Reshaping a minibinder for a TonB family protein

An arginine, long and positively charged, stood out in a patch of the target made largely of alanine, leucine and proline. The target was an energy transducer of the TonB family from Pseudomonadota, possibly just one domain of it. Nothing was measured: all structures and outcomes came from prediction.

Target sequence: MGRYVGLLRPMIQQNLHVPAALRAMGLSGKATVEFEISPTGQLLWAKIIQPSPLSAVNRAALAAVKDGGFPPFLKKMPQRNTVFQIDVEVGAGSS

Starting binder: RNFLAILAKDFSEDEFNDIMDEFVEILSELLGGDDDDDDDDDLIVKILKQLAKNFSEQNQKYFEKYLKKYLKKKKK

This is the structural model for those sequences.
């Protein structure tokens, strides 16, 4: 489970498109996305379970998961549809 | 560490409106989210006008149309 999640996180971050308004304002946020993936890597559904106060963050996080092409499950994993939760950070990490 | 250079880009009218909708949404959420607070809308308008000083001439035309539409919506 941890290995497969470790593959998902960078793939989701690669698909992330930070909204121009968030970038222009120097803002960031975090949302938790819950989603279900088939053993072949097909996304079945996705939803926000822990929203950011900023709706733009929530939309970007959800889009990054929905836009993802996920790899097939590792052979040690149960070969059945599985629900995952990943924290998605949206925005510039400026100090 | 100001990303205002993004606002100087030329956008299509549709792209511009989407970005402005995001700005208004973010500002409304940062100002506390009270639905009945008309003072928040006045502050949002002032902030948008300050941002508009950085827009290109084309984007300033789009902004004028956007602001007119926004002000009509807030009266509902």

This helical, 76-residue binder had no reliable placement on the target. It served as the first working design, the best so far, against which mutants were compared.

Mutant 1. Were the binder to take on Phe3 to Pro, Glu29 to Lys and Tyr70 to Leu, the predicted result would be a loss of binding. The swaps removed aromatic rings from helices 1 and 4 and reversed a charge in helix 2. Neither design docked convincingly, so no contact explained the decline.

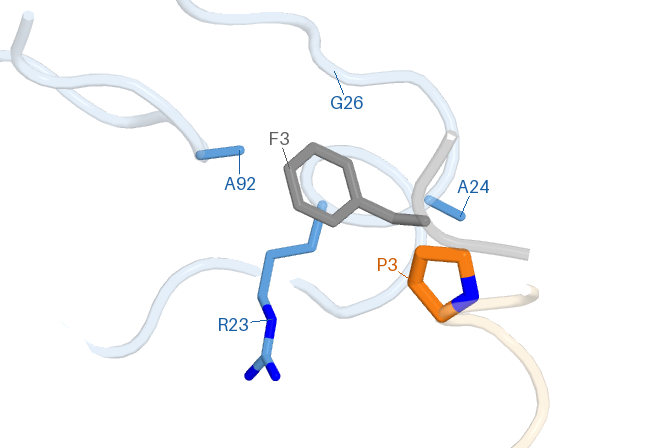
Phe3 to Pro near target Arg23 and Ala24, with the old side chain gray, the new one orange and target residues blue. These views use one predicted model apiece and draw its polar contacts as dashes; a bond that most other predictions lack is treated as absent in the text.

Mutant 2. As far as predicted binding went, Phe3 to Leu, Phe23 to Tyr and Ile26 to Met were together detrimental. Helix 1 lost a ring, while helix 2 gained a hydroxyl and a more flexible side chain. The placement stayed uncertain and offered no explanation.

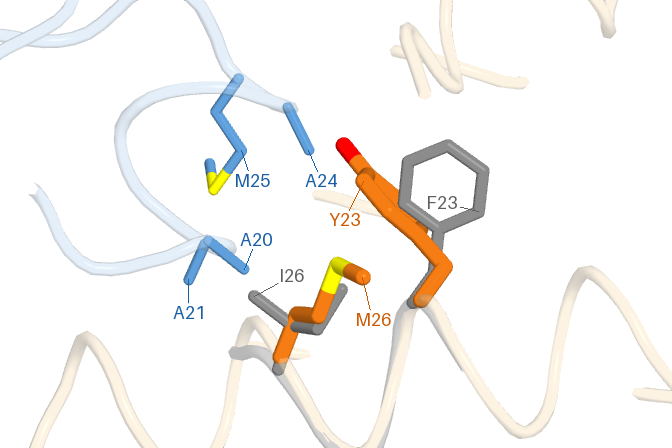
Ile26 to Met and Phe23 to Tyr near target Ala21, Ala24 and Met25, with the old binder overlaid on the new pose.

Mutant 3. Bearing Ile6 to Tyr, Glu25 to Tyr and Glu29 to Leu, the binder was predicted to bind less strongly. Helix 1 grew bulkier and helix 2 traded two acids for largely nonpolar side chains, but no dependable interface formed.

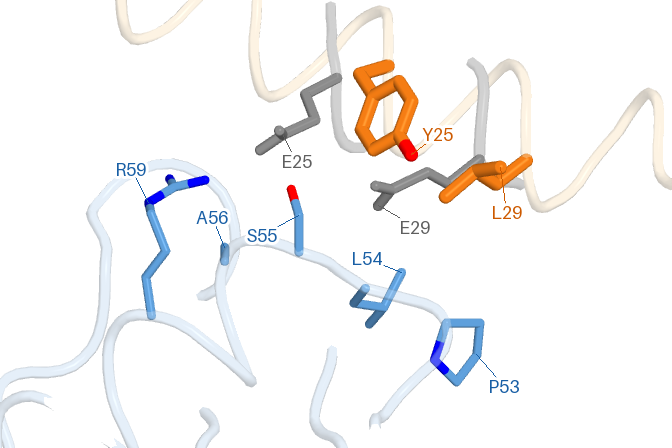
Glu29 to Leu and Glu25 to Tyr near target Leu54, Ser55 and Arg59.

Mutant 4. Asp18 to Glu with Leu30 to Lys was computed to be affinity-reducing. In helix 2, one swap lengthened an acid and the other put a charge in place of a hydrophobic group. Without a trustworthy pose, the cause remained open.

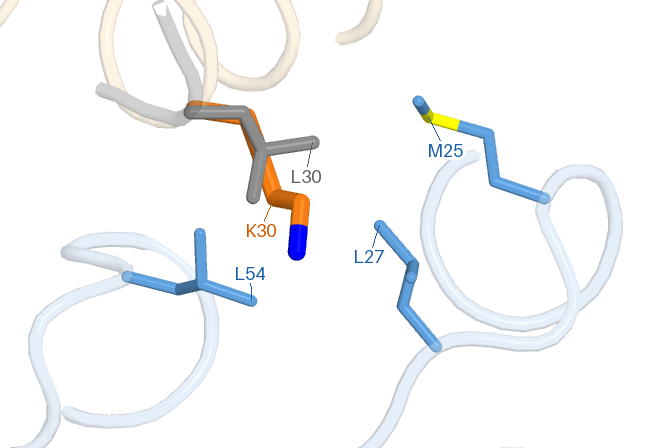
Leu30 to Lys near target Met25, Leu27 and Leu54.

Mutant 5. Ile19 to Thr with Phe23 to Leu gave a predicted affinity loss. Both swaps trimmed hydrophobic bulk from helix 2. The binder still found no settled position, and the starting sequence remained the working design.

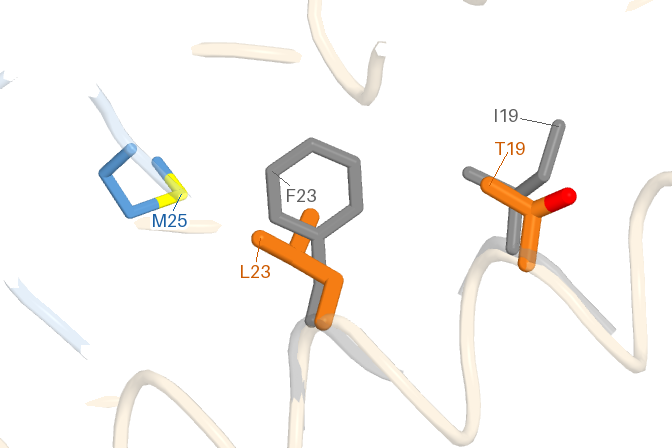
Phe23 to Leu and Ile19 to Thr with target Met25, the old binder overlaid on the new pose.

Mutant 6. With Phe3 to Pro, Asp18 to Glu and Glu22 to Asp, the predicted result was improved binding. A defined pose appeared: Pro3 rested on target Ala24, and Asp22 formed a salt bridge, a pairing of opposite charges, with target Arg59. Glu18 made no consistent contact. The first two swaps had each appeared in a weaker mutant, so the shorter acid at 22 may have mattered, although it was not tested alone. All three entered the working design.

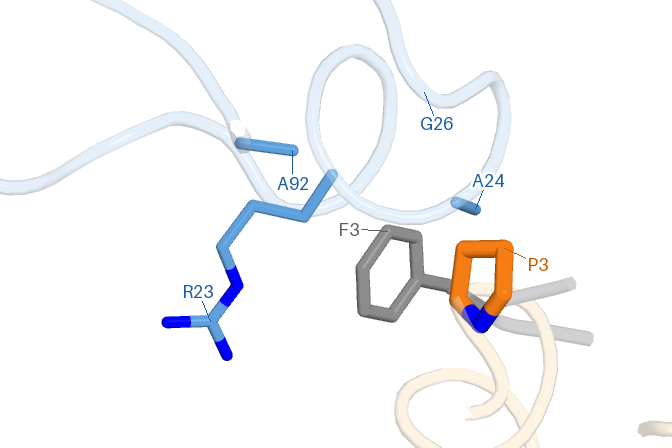
Phe3 to Pro beside target Arg23 and Ala24.

Mutant 7. For modelled binding, Asp22 to Phe with Glu25 to Lys was severely detrimental. Both helix 2 acids had paired with target Arg59, and Glu25 had also touched target Ser55. The mutant lost its defined pose, plausibly because a neutral ring could not balance the arginine's charge and a lysine would repel it.

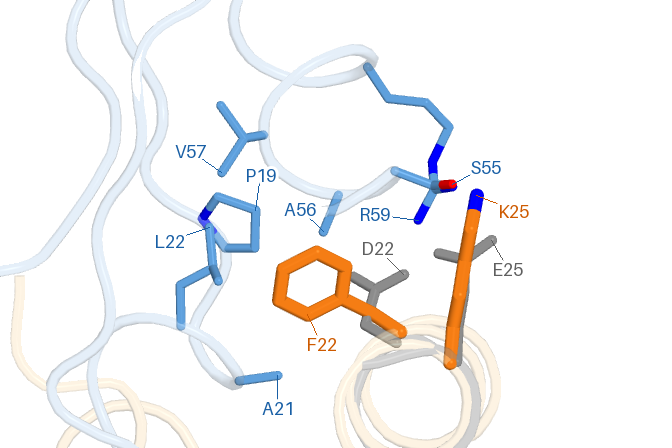
Glu25 to Lys and Asp22 to Phe near target Ser55, Ala56 and Arg59, overlaid on the earlier pose.

Mutant 8. Carrying Ile6 to Trp and Glu25 to Asp, the binder was expected to bind less strongly. In helix 1, Trp6 kept the contacts with target Ala20 and Ala24 but lost Arg23, and binder Leu7 came off Ala24. Asp25 still paired with target Arg59 but no longer reached Ser55. The ring may have been too bulky, the acid too short, or both.

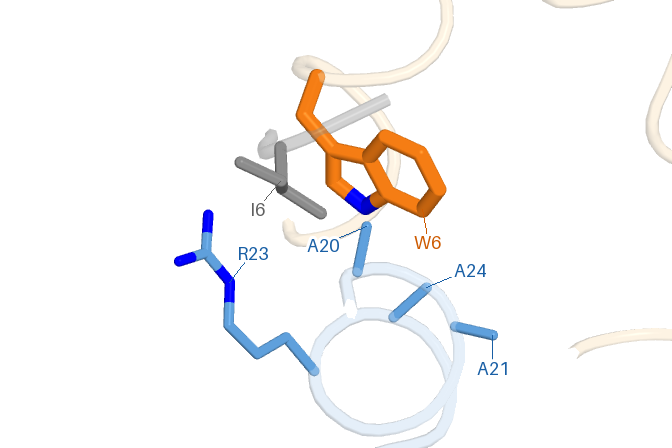
Ile6 to Trp beside target Ala20, Arg23 and Ala24.

Mutant 9. Leu4 to Ile with Leu27 to Lys was affinity-reducing in the prediction. Leu4 had sat against target Ala24, which Ile4 only grazed. Lys27 still lay against target Met25, though it brought a charge near that nonpolar side chain. Binder Ile6 also lost target Ala24, and Glu25 lost target Ser55, suggesting a looser fit along both helices.

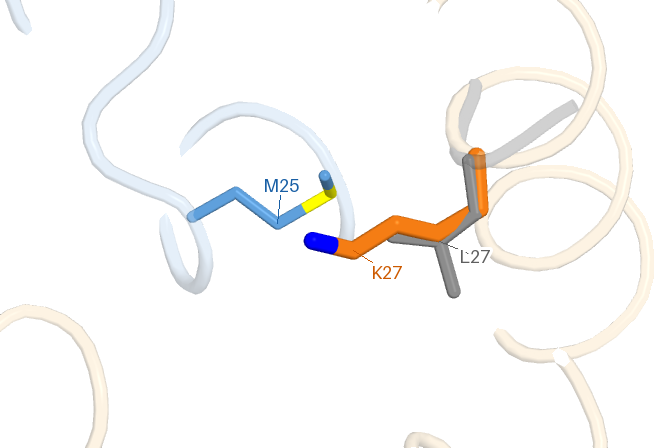
Leu27 to Lys beside target Met25.

Mutant 10. Arg1 to Ser with Asp39 to Glu produced a predicted affinity gain. Neither position, at the chain's start and in helix 3, held a steady contact before or after, so the interface did not explain the result. Both swaps were carried forward.

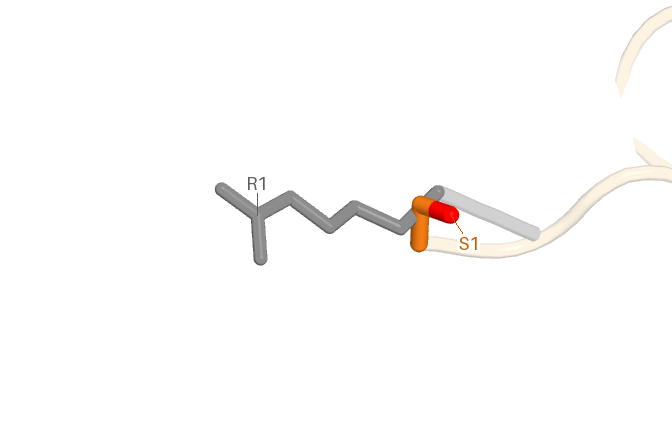
Arg1 to Ser, with no target residue close enough to draw.

Mutant 11. Were the binder to adopt Pro3 to Tyr and Ile26 to Val, a large loss of binding would be expected. Pro3 had touched target Ala24, while Ile26 had nestled among target Ala21, Leu22, Met25 and Ala56. The pose became unreliable. Valine may have underfilled that hydrophobic spot, or tyrosine may have crowded helix 1.

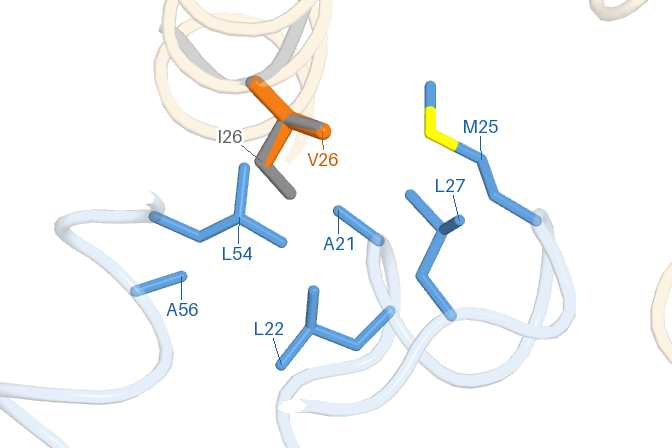
Ile26 to Val among target Ala21, Leu22, Met25 and Ala56.

Mutant 12. As far as computed binding went, Lys9 to Arg with Tyr62 to Phe was roughly neutral. These conservative swaps, in a loop and in helix 4, made no lasting target contact in either design. Neither was kept.

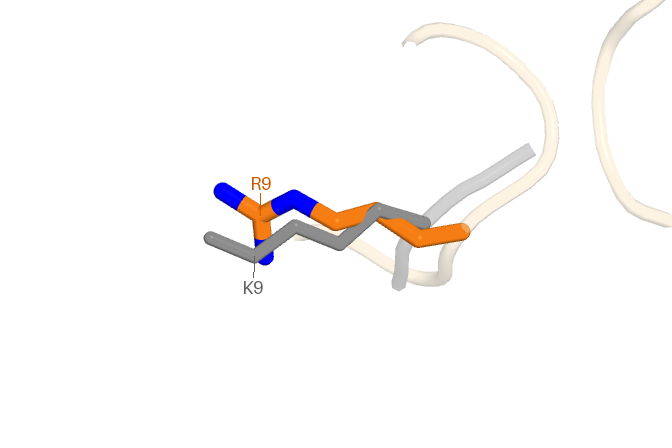
Lys9 to Arg, with no target residue near enough to show.

Mutant 13. Bearing Ile19 to Met and Glu29 to Phe, the binder was predicted to bind more strongly. Met19 kept the contact with target Ala20. Glu29 had touched target Leu54 and hydrogen-bonded to Ser55, whereas Phe29 lay on Pro53 and Leu54, a nonpolar loop that plausibly suited a ring. Around target Arg59, binder Glu18 gained a salt bridge as Glu25 lost one. Asp22 gained target Ala56 as Ile26 left it, and Leu30 left target Leu54. Both swaps joined the working design, their shares of the gain unresolved.

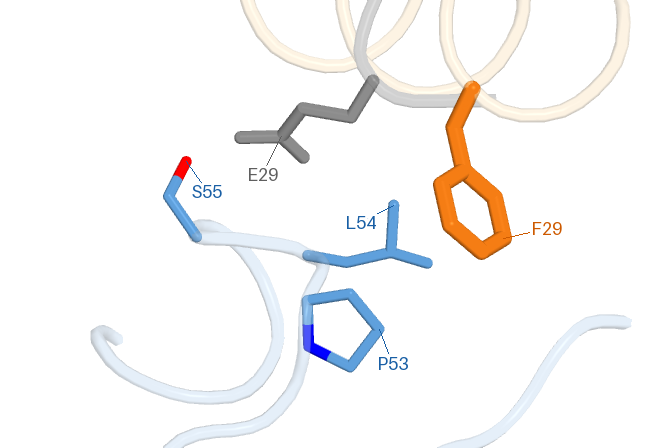
Glu29 to Phe beside target Pro53, Leu54 and Ser55.

Mutant 14. Leu7 to Tyr with Phe23 to Val was modelled as sharply affinity-reducing. Both original residues had touched target Ala24. Neither replacement did, although Val23 kept target Ala21 and Met25. Binder Leu4 also slipped off Ala24, and helix 2 contacts shifted. The loss of so much cover over one small methyl group suggested that helix 1 had been unseated.

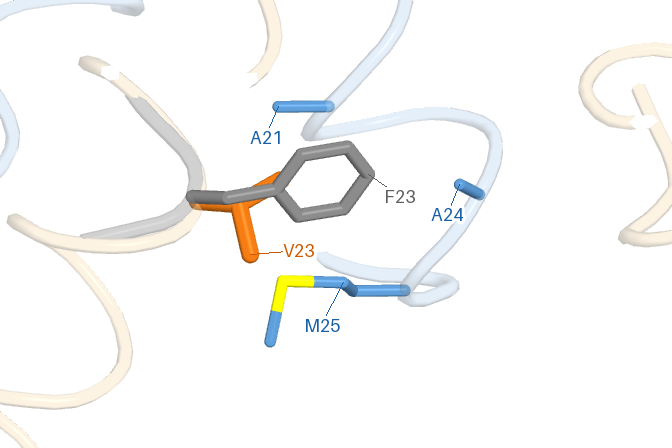
Phe23 to Val beside target Ala21, Ala24 and Met25.

Mutant 15. Phe11 to Trp with Asp22 to Met led to a large predicted affinity loss. Phe11, in a loop, had covered target Ala20, and Asp22 had touched target Ala56 while pairing with Arg59. No reliable pose survived. As in mutant 7, removing this acid was a likely cause, though the larger ring could have contributed.

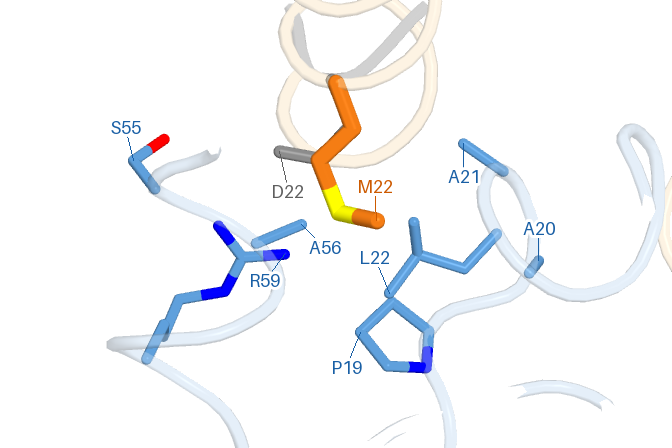
Asp22 to Met near target Ala56 and Arg59, overlaid on the earlier pose.

Mutant 16. With Pro3 to Trp and Glu25 to Trp, the computed result was a steep loss of binding. Pro3 had met target Ala24. Glu25 had rested against target Leu54 and hydrogen-bonded to Ser55, including its backbone. The binder no longer docked convincingly, perhaps because tryptophan was too large at either position or could not replace the acid's hydrogen bonds.

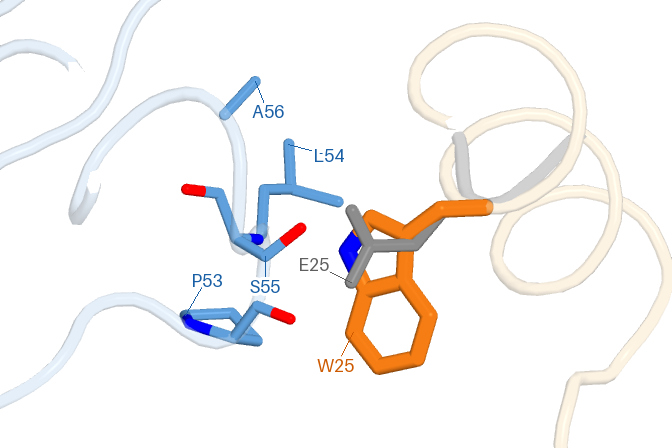
Glu25 to Trp near target Leu54 and Ser55, overlaid on the earlier pose.

Mutant 17. For predicted binding, Phe23 to Leu with Ile47 to Arg was beneficial. Leu23 kept target Ala21 and Met25 but gave up Ala24, while binder Met19 gained Ala21. Position 47, in helix 3, made no steady contact either way. Leucine may have let helix 2 settle more snugly, but the same swap had been part of the weaker mutant 5, so its effect alone was unknown. Both swaps were retained.

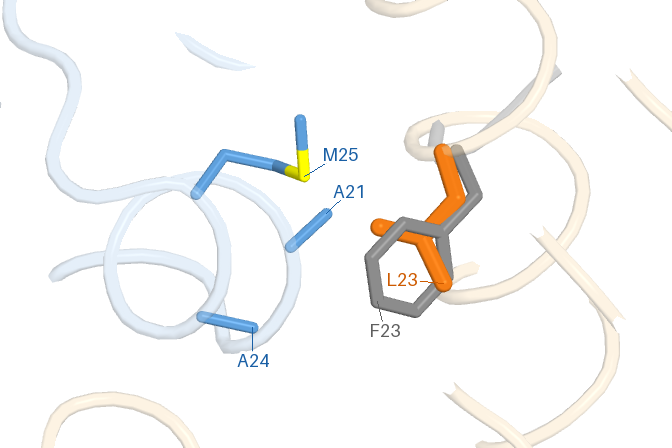
Phe23 to Leu beside target Ala21, Ala24 and Met25.

Mutant 18. Carrying Glu25 to Met, Ile26 to Leu and Phe29 to Leu, the binder was predicted to bind far less strongly. The new methionine lost the hydrogen bonds to target Ser55, and Leu29 only brushed target Pro53 and Leu54. Binder Asp22 moved from target Ala56 to Ala21. Leu26 added target Leu22 and Leu27 to its neighbours, but the wider packing apparently could not offset the losses.

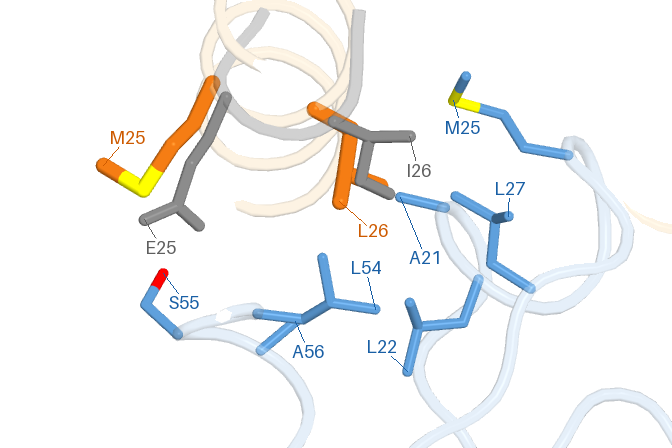
Ile26 to Leu and Glu25 to Met among target Ala21, Met25, Leu54 and Ser55.

The best design overall was mutant 17, with a confidently modelled interface and far better predicted binding than the start. It carried Ser1, Pro3, Glu18, Met19, Asp22, Leu23, Phe29, Glu39 and Arg47.

Final binder: SNPLAILAKDFSEDEFNEMMDDLVEILSFLLGGDDDDDEDDDLIVKRLKQLAKNFSEQNQKYFEKYLKKYLKKKKK

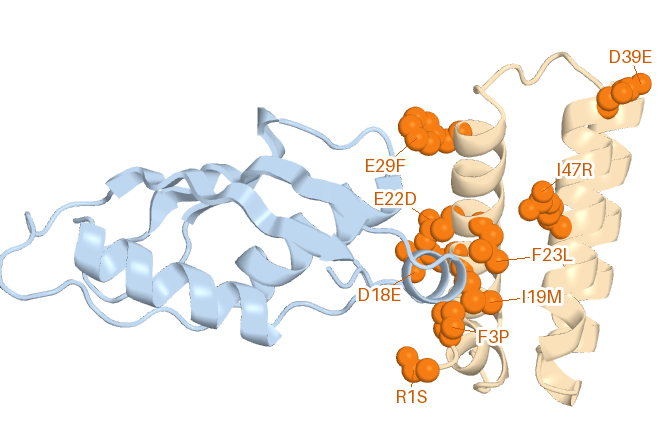
The final complex, with the target pale blue, the binder pale orange and side chains that differ from the start as orange spheres.

Against this target, the predictions favored hydrophobic packing flanked by well-placed acids. Binder Leu4, Ile6, Leu7 and Phe11 covered the patch formed by target Ala20, Arg23 and Ala24. In helix 2, medium-sized nonpolar side chains at 19, 23 and 26 gathered around target Ala21, with the latter two also meeting Met25. An aromatic ring at 29 lay on target Pro53 and Leu54. Acids at 18 and 22 paired with target Arg59, and a glutamate at 25 hydrogen-bonded to target Ser55.

The predictions argued against removing the acid at 22 or 25, replacing Ile26, or putting large rings at 3, 6 or 7. Because every mutant combined swaps, these preferences remained inferences from shared outcomes.